# Editing an antibody Fv against a dioxygenase ferredoxin subunit

Target, the bifunctional 3-phenylpropionate/cinnamic acid dioxygenase ferredoxin subunit from Pseudonocardiaceae: MIRLCSVDDIPAGEGLRVLAPTPLAVFQVEGEVFVIDDACSHQAASLSDGYLEGCWVECPLHEAFFSLRTGEPSGPPAKKPVRTYPAMVSDGAVYAEITVDAGVAAVDQVAVA

Starting Fv: VH: QVQLQESGPGLVKPSETLSLTCTVSGFSANSYGVHWVRQAPGKGLEWLGVIDRSLSTEYNTPFTSRLTISVDTSKNQFSLKLSSVTAADTAVYYCARSLQSLFDHWGQGTLVTVSS VL: EIVLTQSPDFQSVTPKEKVTITCRASQSVVRVLHWYQQKPDQSPKLLIKHASTLESGIPSRFSGSGSGTDFTLTINSLEAEDAATYYCQQGFSSPRTFGQGTKLEIK

Predicted starting complex, target first:
Amino acid sequence: MIRLCSVDDIPAGEGLRVLAPTPLAVFQVEGEVFVIDDACSHQAASLSDGYLEGCWVECPLHEAFFSLRTGEPSGPPAKKPVRTYPAMVSDGAVYAEITVDAGVAAVDQVAVA
Amino acid sequence: QVQLQESGPGLVKPSETLSLTCTVSGFSANSYGVHWVRQAPGKGLEWLGVIDRSLSTEYNTPFTSRLTISVDTSKNQFSLKLSSVTAADTAVYYCARSLQSLFDHWGQGTLVTVSS
Amino acid sequence: EIVLTQSPDFQSVTPKEKVTITCRASQSVVRVLHWYQQKPDQSPKLLIKHASTLESGIPSRFSGSGSGTDFTLTINSLEAEDAATYYCQQGFSSPRTFGQGTKLEIK
Repeated sequence: MIRLCSVDDIPAGEGLRVLAPTPLAVFQVEGEVFVIDDACSHQAASLSDGYLEGCWVECPLHEAFFSLRTGEPSGPPAKKPVRTYPAMVSDGAVYAEITVDAGVAAVDQVAVA
Repeated sequence: QVQLQESGPGLVKPSETLSLTCTVSGFSANSYGVHWVRQAPGKGLEWLGVIDRSLSTEYNTPFTSRLTISVDTSKNQFSLKLSSVTAADTAVYYCARSLQSLFDHWGQGTLVTVSS
Repeated sequence: EIVLTQSPDFQSVTPKEKVTITCRASQSVVRVLHWYQQKPDQSPKLLIKHASTLESGIPSRFSGSGSGTDFTLTINSLEAEDAATYYCQQGFSSPRTFGQGTKLEIK
């Protein structure tokens, strides 16, 4: 578990961008915290800048939504999910499980074929 | 003042291509998506497609083979081309600006009649 | 594709009445549901965004509510100028879809 930020640093109604070491987006919705990759999987855009509606965030460039819980898109044009990270709050700070695959610069999954 | 204005021929022959231009002012074309919506006489609104501010396009399923939406940002102009038209394509055509998946400004609309 | 079904299709109404129009989505659109007013020979005009937020310049007699699949547009104390067709629109997924419309006429 890596400490990402204080809970109090998370803006209402949008995300907080945290480098750890790649850009992550941290959200808080109704007291629950969420951590996803900051890069929109459809095209490069920062999801921490996206419009937040419930447990969904809109990509600021494409009007496509992604689930904060699963990373799955709401539908076309986005077809690929964004990666989510297990997260928790401890002592007013957000922690996340950051898994780094050796030799992978982007999250191309180690396929479970 | 945000403005969108559709223009193009009001009459198109069957099997030809319907071509429309949406000229915009009061906003940067790279800050908003522009959608096309049509309304057949006496009918409801039908979404045709979008070009978003990343220049990606998405078309409604019935139109994917016939519809092209494009932009010339240097002229603040969006274009719609709908090929192989029939009388069923007779409608008022609107362009509309979007942010956050809603249409906050609409053009006046232009009627296109498909008739011999 | 998310189908939006409005009710009623048509209503003849008396001025100063409270009017309620419903929109039901075939699947959840969260709160990404917007309302438009279209008067005869005019383009649609945004009234309510994100289920319940009144657009700037829209009279406070208009309000919206709902989330998920069930949404309501309310006109509190109808005025003659409110005679129009009203549409809901979802922006949650592509294709964008509209309800079939609700036409309000003054008695």

The site combined acidic residues (Glu53, Glu58, Glu63), aromatic rings (Tyr51, Trp56, Phe65) and loops carrying Pro60 to His62 and Ser74 to Pro77. Binder residues are marked heavy or light and numbered sequentially along each chain; unmarked residues are the target's. All structures and binding effects were computed, not measured. Each round edited the best design so far, called the reference.

## Round 1: heavy Leu99→Phe + light Ser94→Tyr

Heavy Leu99 only grazed Glu63, while light Ser94 lay against Pro76 and hydrogen-bonded to its backbone. The pair was computed to be favorable and became the reference. The tyrosine bonded to the His62 backbone and rested on Pro77. Since the phenylalanine remained peripheral, bridging the two loops is a plausible explanation, although neither edit was tried alone.

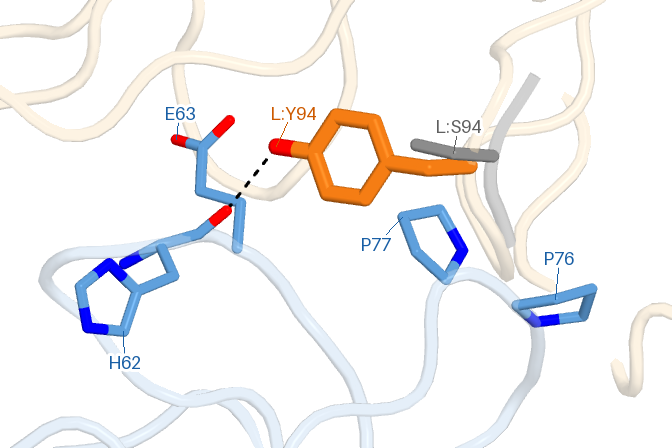
Light Ser94→Tyr, with the old side chain gray, the new one orange, and target His62, Glu63, Pro76 and Pro77 blue. These views use one predicted model apiece and draw its polar contacts as dashes; the discussion ignores those that don't recur across predictions.

## Round 2: light Val30→Met + light Arg96→His

Light Val30 touched Glu53 and Trp56, and light Arg96 bonded to the Glu63 backbone. Predicted binding was greatly reduced. Methionine kept the valine's partners, but histidine made no lasting contact. Losing a long, positive side chain beside Glu63 may have been the larger cost.

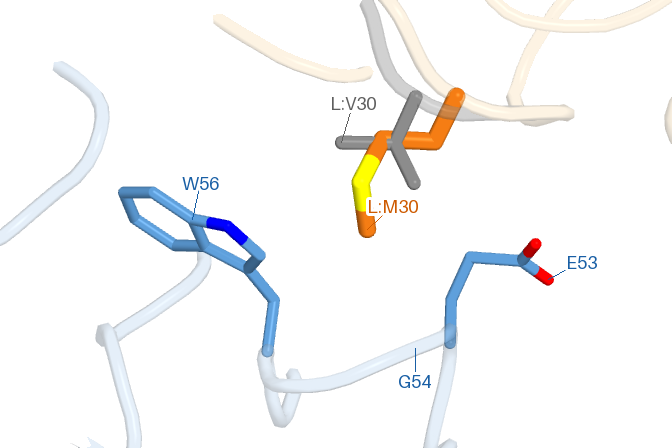
Light Val30→Met beside Glu53, Gly54 and Trp56.

## Round 3: heavy Asp52→Phe + heavy Glu58→Leu + heavy Phe99→Tyr

Heavy Asp52 touched Leu61 and bonded to His62, heavy Glu58 met Pro77 and formed a salt bridge with Lys79, and heavy Phe99 skimmed Glu63. Predicted binding was essentially unchanged, so the reference stayed. Heavy Phe52 covered His62 and Pro77, the leucine met Pro76, and the tyrosine stayed peripheral. New packing may have offset the lost polar contacts.

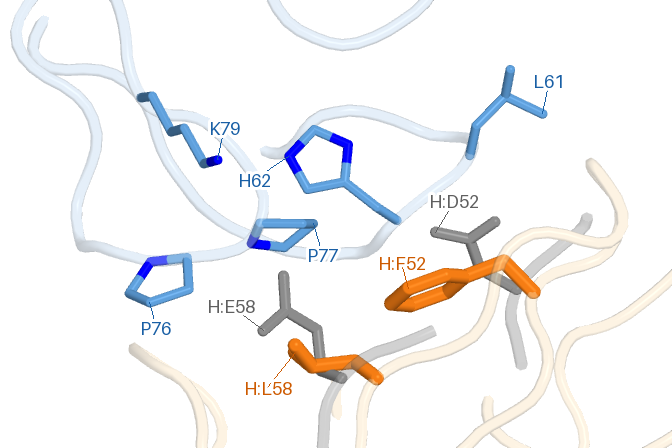
Heavy Asp52→Phe + heavy Glu58→Leu near His62, Pro76, Pro77 and Lys79.

## Round 4: light Val32→Phe

Light Val32 sat against Glu53 and Phe65. Phenylalanine was predicted to be harmless but offered no gain and was not kept. The ring also reached Trp56, while polar contacts elsewhere came and went, perhaps cancelling any benefit.

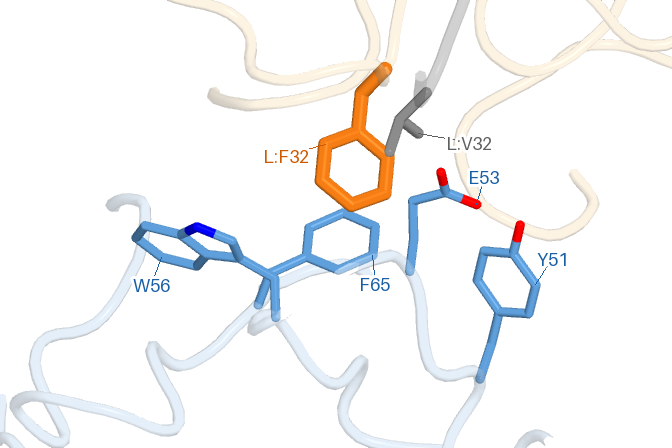
Light Val32→Phe among Tyr51, Glu53, Trp56 and Phe65.

## Round 5: light Phe92→Ile

Light Phe92, in CDR-L3, nestled against Trp56, Phe65 and Ser74, with its backbone bonded to Ser74. Isoleucine was computed to be unfavorable. It retained only Phe65 and the backbone bond, suggesting that a short, branched side chain could not span this patch.

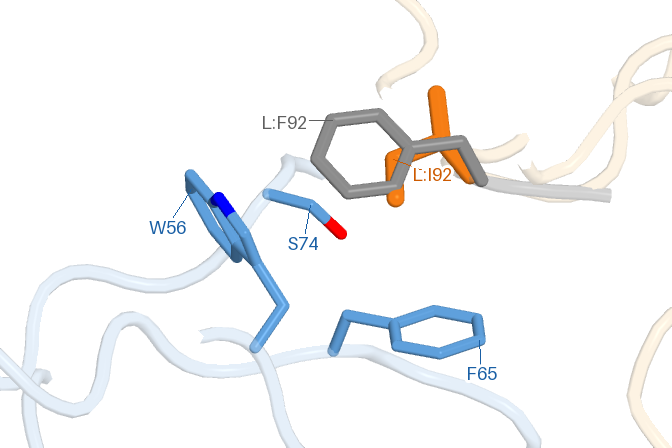
Light Phe92→Ile beside Trp56, Phe65 and Ser74.

## Round 6: light Phe92→Leu

Leucine next replaced the same ring over Trp56, Phe65 and Ser74. Predicted binding was reduced. Both aromatic partners and the backbone bond remained, but packing against Ser74 disappeared. A broad, flat ring probably offered more than hydrophobicity alone.

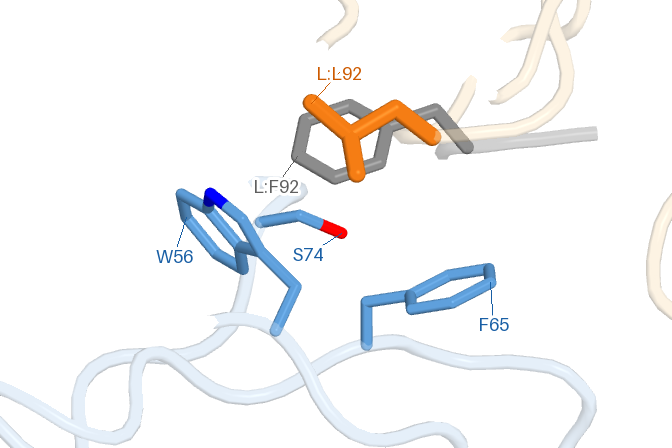
Light Phe92→Leu beside Trp56, Phe65 and Ser74.

## Round 7: heavy Ser98→Arg

Heavy Ser98, in CDR-H3, hydrogen-bonded to Glu63. Arginine was predicted to be very harmful. It formed salt bridges with Glu58 and Glu63, yet heavy Gln100 and heavy Ser101 lost backbone bonds to those acids. Its bulk may have displaced a closely fitted loop.

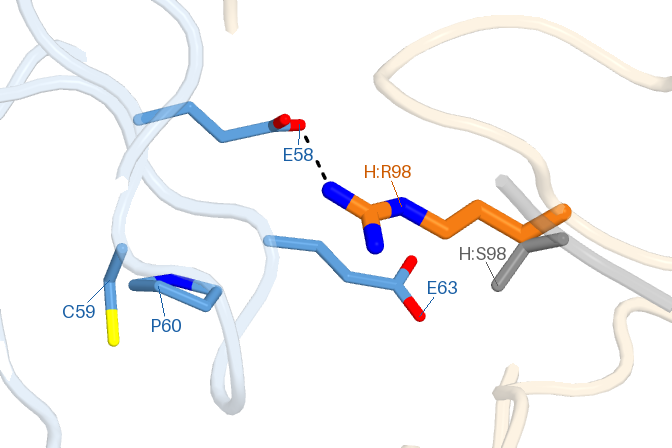
Heavy Ser98→Arg near Glu58, Cys59, Pro60 and Glu63.

## Round 8: heavy Ser54→Leu + light Phe92→Gln

Heavy Ser54 touched Leu61 and bonded to His62, while light Phe92 covered Trp56, Phe65 and Ser74. The pair was computed to be strongly unfavorable. The Fv could not be placed reliably on the target, so no contacts could explain the result.

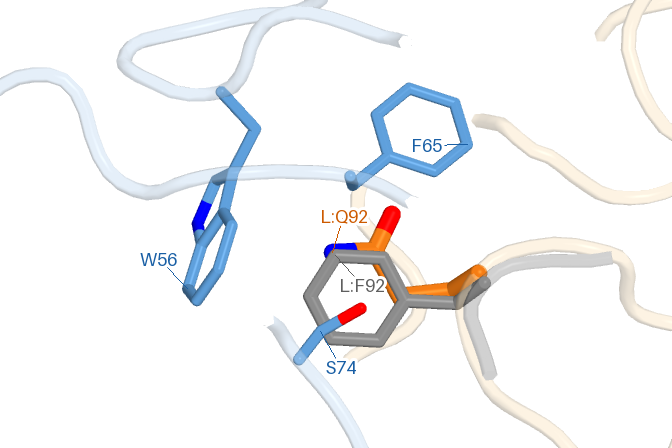
Light Phe92→Gln with Trp56, Phe65 and Ser74.

## Round 9: heavy Gly33→Asn

Heavy Gly33, in CDR-H1, had no stable target contact. Predicted binding was improved by asparagine, which entered the reference. Its amide bonded to the Leu61 backbone, apparently outweighing losses elsewhere, including the bond from heavy Ser54 to His62.

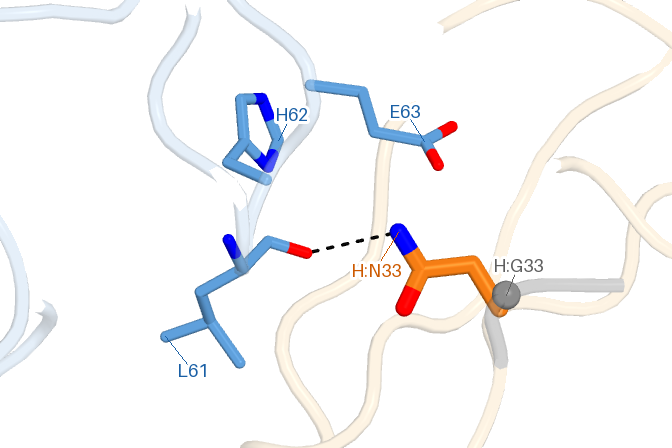
Heavy Gly33→Asn beside Leu61, His62 and Glu63.

## Round 10: heavy Asp52→Phe + heavy Leu102→Arg + light Val30→Ile

Heavy Asp52 bonded to His62, heavy Leu102 had no regular target partner, and light Val30 touched Glu53 and Trp56. Together the edits were predicted to be helpful, and all were carried forward. Phenylalanine lay against His62 and Pro77, isoleucine added Phe65, and arginine remained unengaged. Broader packing probably helped, but no single edit can be credited; heavy Phe52 had also appeared in the neutral round 3.

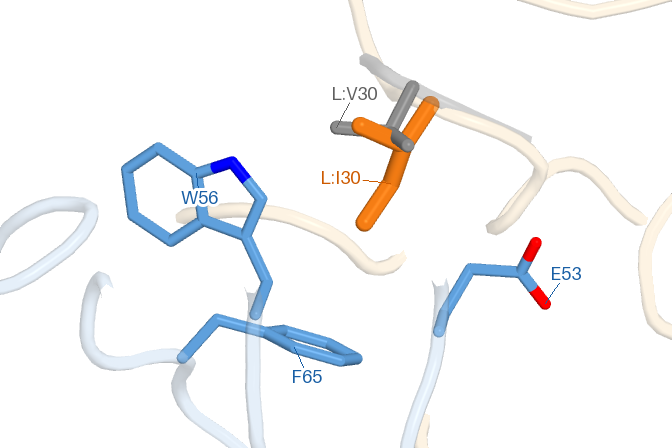
Light Val30→Ile beside Glu53, Trp56 and Phe65.

## Round 11: light Tyr94→Leu

Light Tyr94 linked the His62 backbone to Pro77. With leucine, predicted binding was sharply reduced. The new side chain touched Pro76 and Pro77 but could not hydrogen-bond to His62, so proline packing alone seemed insufficient.

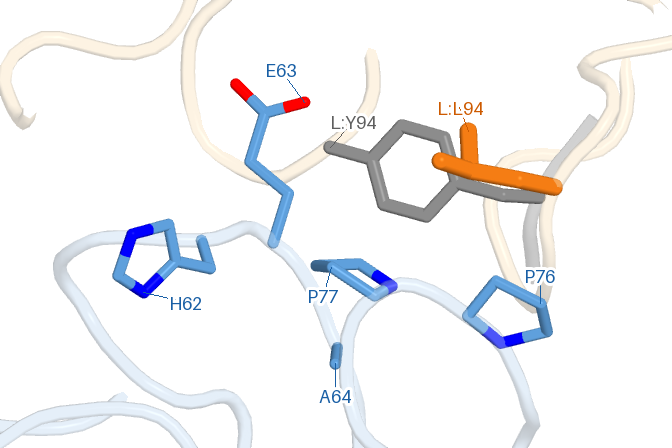
Light Tyr94→Leu near His62, Pro76 and Pro77.

## Round 12: heavy Phe52→Leu + heavy Phe99→Glu + light Phe92→Tyr

Heavy Phe52 met His62 and Pro77, heavy Phe99 brushed Glu63, and light Phe92 spanned Trp56, Phe65 and Ser74. The combination was computed to be unfavorable. Each replacement kept the same partners, leaving the loss unexplained by contacts, although the added acid might have repelled Glu63.

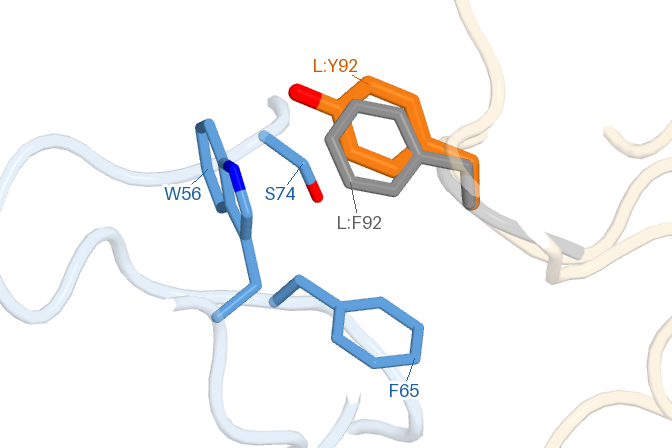
Light Phe92→Tyr beside Trp56, Phe65 and Ser74.

## Round 13: light Tyr94→Phe

This edit removed only the hydroxyl from light Tyr94, which bonded to the His62 backbone and touched Pro77. It was predicted to be harmful. Phenylalanine met both prolines but lost the bond. The penalty was milder than leucine's, suggesting that both ring and hydroxyl contributed.

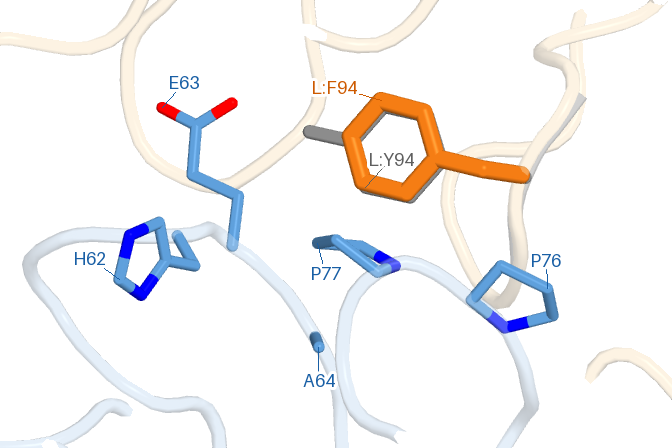
Light Tyr94→Phe near His62, Pro76 and Pro77.

## Round 14: heavy Asn33→Met + heavy Phe52→Gln

Heavy Asn33 bonded to the Leu61 backbone, and heavy Phe52 rested on His62 and Pro77. Predicted binding was reduced. Methionine traded the bond for packing against His62 and Glu63, while glutamine kept only His62. Either loss could have been responsible.

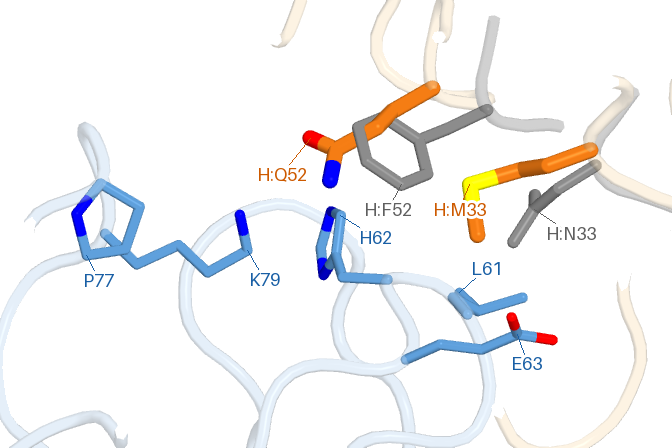
Heavy Asn33→Met + heavy Phe52→Gln near Leu61, His62, Glu63 and Pro77.

## Round 15: light Val32→Arg

Light Val32 now touched only Phe65. Arginine was computed to be unfavorable, despite keeping that contact and forming salt bridges with Glu53 and Glu58. Light His50 left Tyr51 and heavy Gln100 lost its Glu63 bond, so accommodating the long, charged side chain may have cost more than it returned.

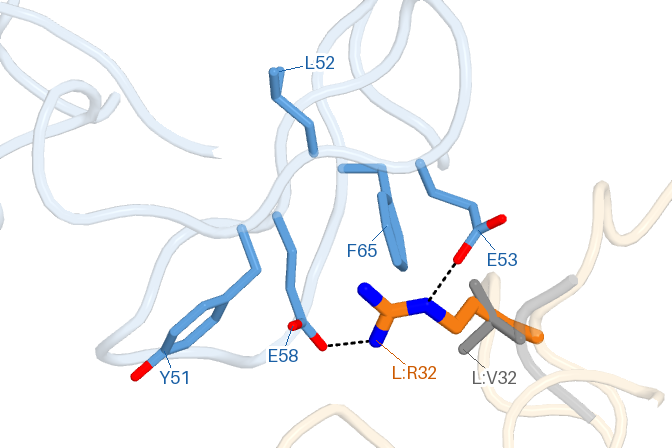
Light Val32→Arg among Tyr51, Glu53, Glu58 and Phe65.

## Round 16: light Ile30→Val + light Tyr94→Arg + light Arg96→Trp

Light Ile30 covered Glu53, Trp56 and Phe65, light Tyr94 bridged His62 and Pro77, and light Arg96 bonded to the Glu63 backbone. The set was predicted to be harmful. Valine retained only Glu53, and tryptophan touched Glu63 without bonding. The new arginine bonded to the His62 and Glu63 backbones but sat near positive Lys79. Lost packing and charge repulsion were both plausible causes.

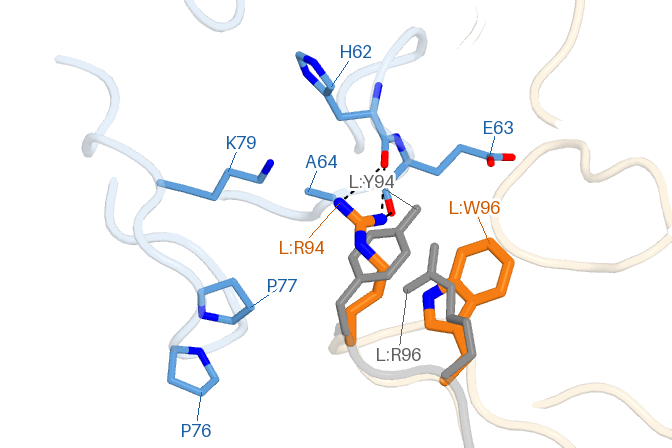
Light Tyr94→Arg + light Arg96→Trp near His62, Glu63, Pro77 and Lys79.

## Round 17: light Tyr94→Ile

Isoleucine replaced the tyrosine between His62 and Pro77. Predicted binding was greatly reduced. It touched only Pro76, consistent with the idea that this position benefited from both a ring and a hydrogen bond.

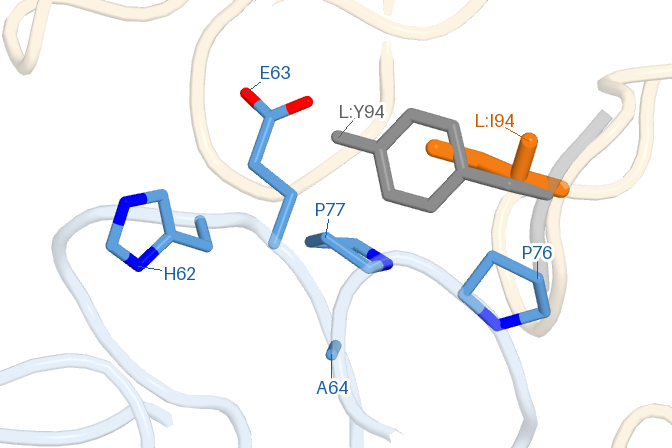
Light Tyr94→Ile near His62, Pro76 and Pro77.

## Round 18: light Val32→Glu + light His50→Val + light Phe92→Trp

Light Val32 met Phe65, light His50 leaned on Tyr51, and light Phe92 covered Trp56, Phe65 and Ser74. The edits were computed to be strongly unfavorable. Tryptophan preserved its position's contacts, but glutamate sat close to Glu53 and Glu58, and valine scarcely reached Tyr51. Repulsion and poorer packing probably contributed, in unknown shares.

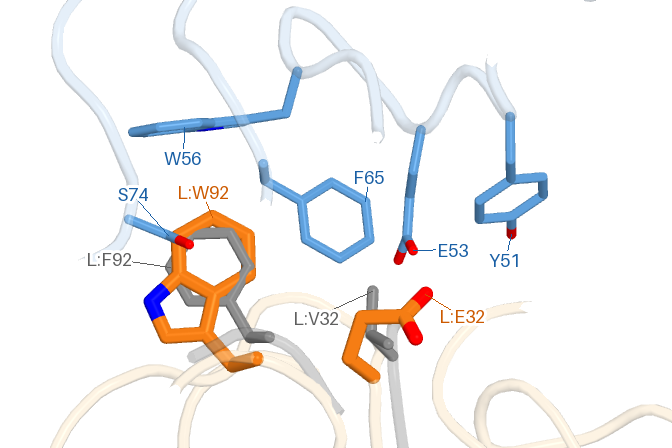
Light Phe92→Trp + light Val32→Glu among Tyr51, Glu53, Trp56, Phe65 and Ser74.

## The resulting design

The best design was the round 10 reference, with predicted binding greatly improved over the start. It carried heavy Gly33→Asn + heavy Asp52→Phe + heavy Leu99→Phe + heavy Leu102→Arg + light Val30→Ile + light Ser94→Tyr.

Final Fv: VH: QVQLQESGPGLVKPSETLSLTCTVSGFSANSYNVHWVRQAPGKGLEWLGVIFRSLSTEYNTPFTSRLTISVDTSKNQFSLKLSSVTAADTAVYYCARSFQSRFDHWGQGTLVTVSS VL: EIVLTQSPDFQSVTPKEKVTITCRASQSVIRVLHWYQQKPDQSPKLLIKHASTLESGIPSRFSGSGSGTDFTLTINSLEAEDAATYYCQQGFSYPRTFGQGTKLEIK

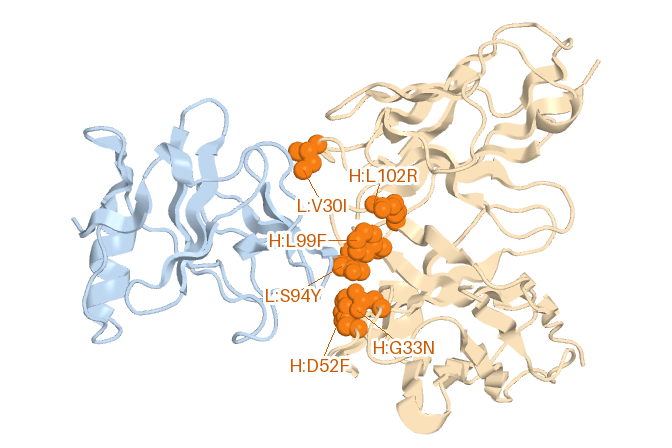
The final complex, with the target pale blue, the binder pale orange and the changed side chains as orange spheres.

## What this target wants from a binder

The predictions favored aromatic rings in CDR-L3: light Tyr94 between the His62 backbone and Pro77, and light Phe92 across Trp56, Phe65 and Ser74. They also favored compact hydrogen-bonding side chains, with heavy Asn33 at the Leu61 backbone and heavy Ser98 at Glu63. Hydrophobic packing by heavy Phe52 and light Ile30, and the bond from light Arg96 to the Glu63 backbone, had support only from combined edits.

The predictions disfavored aliphatic replacements at light 92 and light 94, and combinations that placed new acids beside the target's glutamates. Opposite charge was no shortcut, since arginine at heavy 98 or light 32 reduced predicted binding despite new salt bridges. Even on this acidic site, close packing and backbone hydrogen bonds appeared to be the better guide.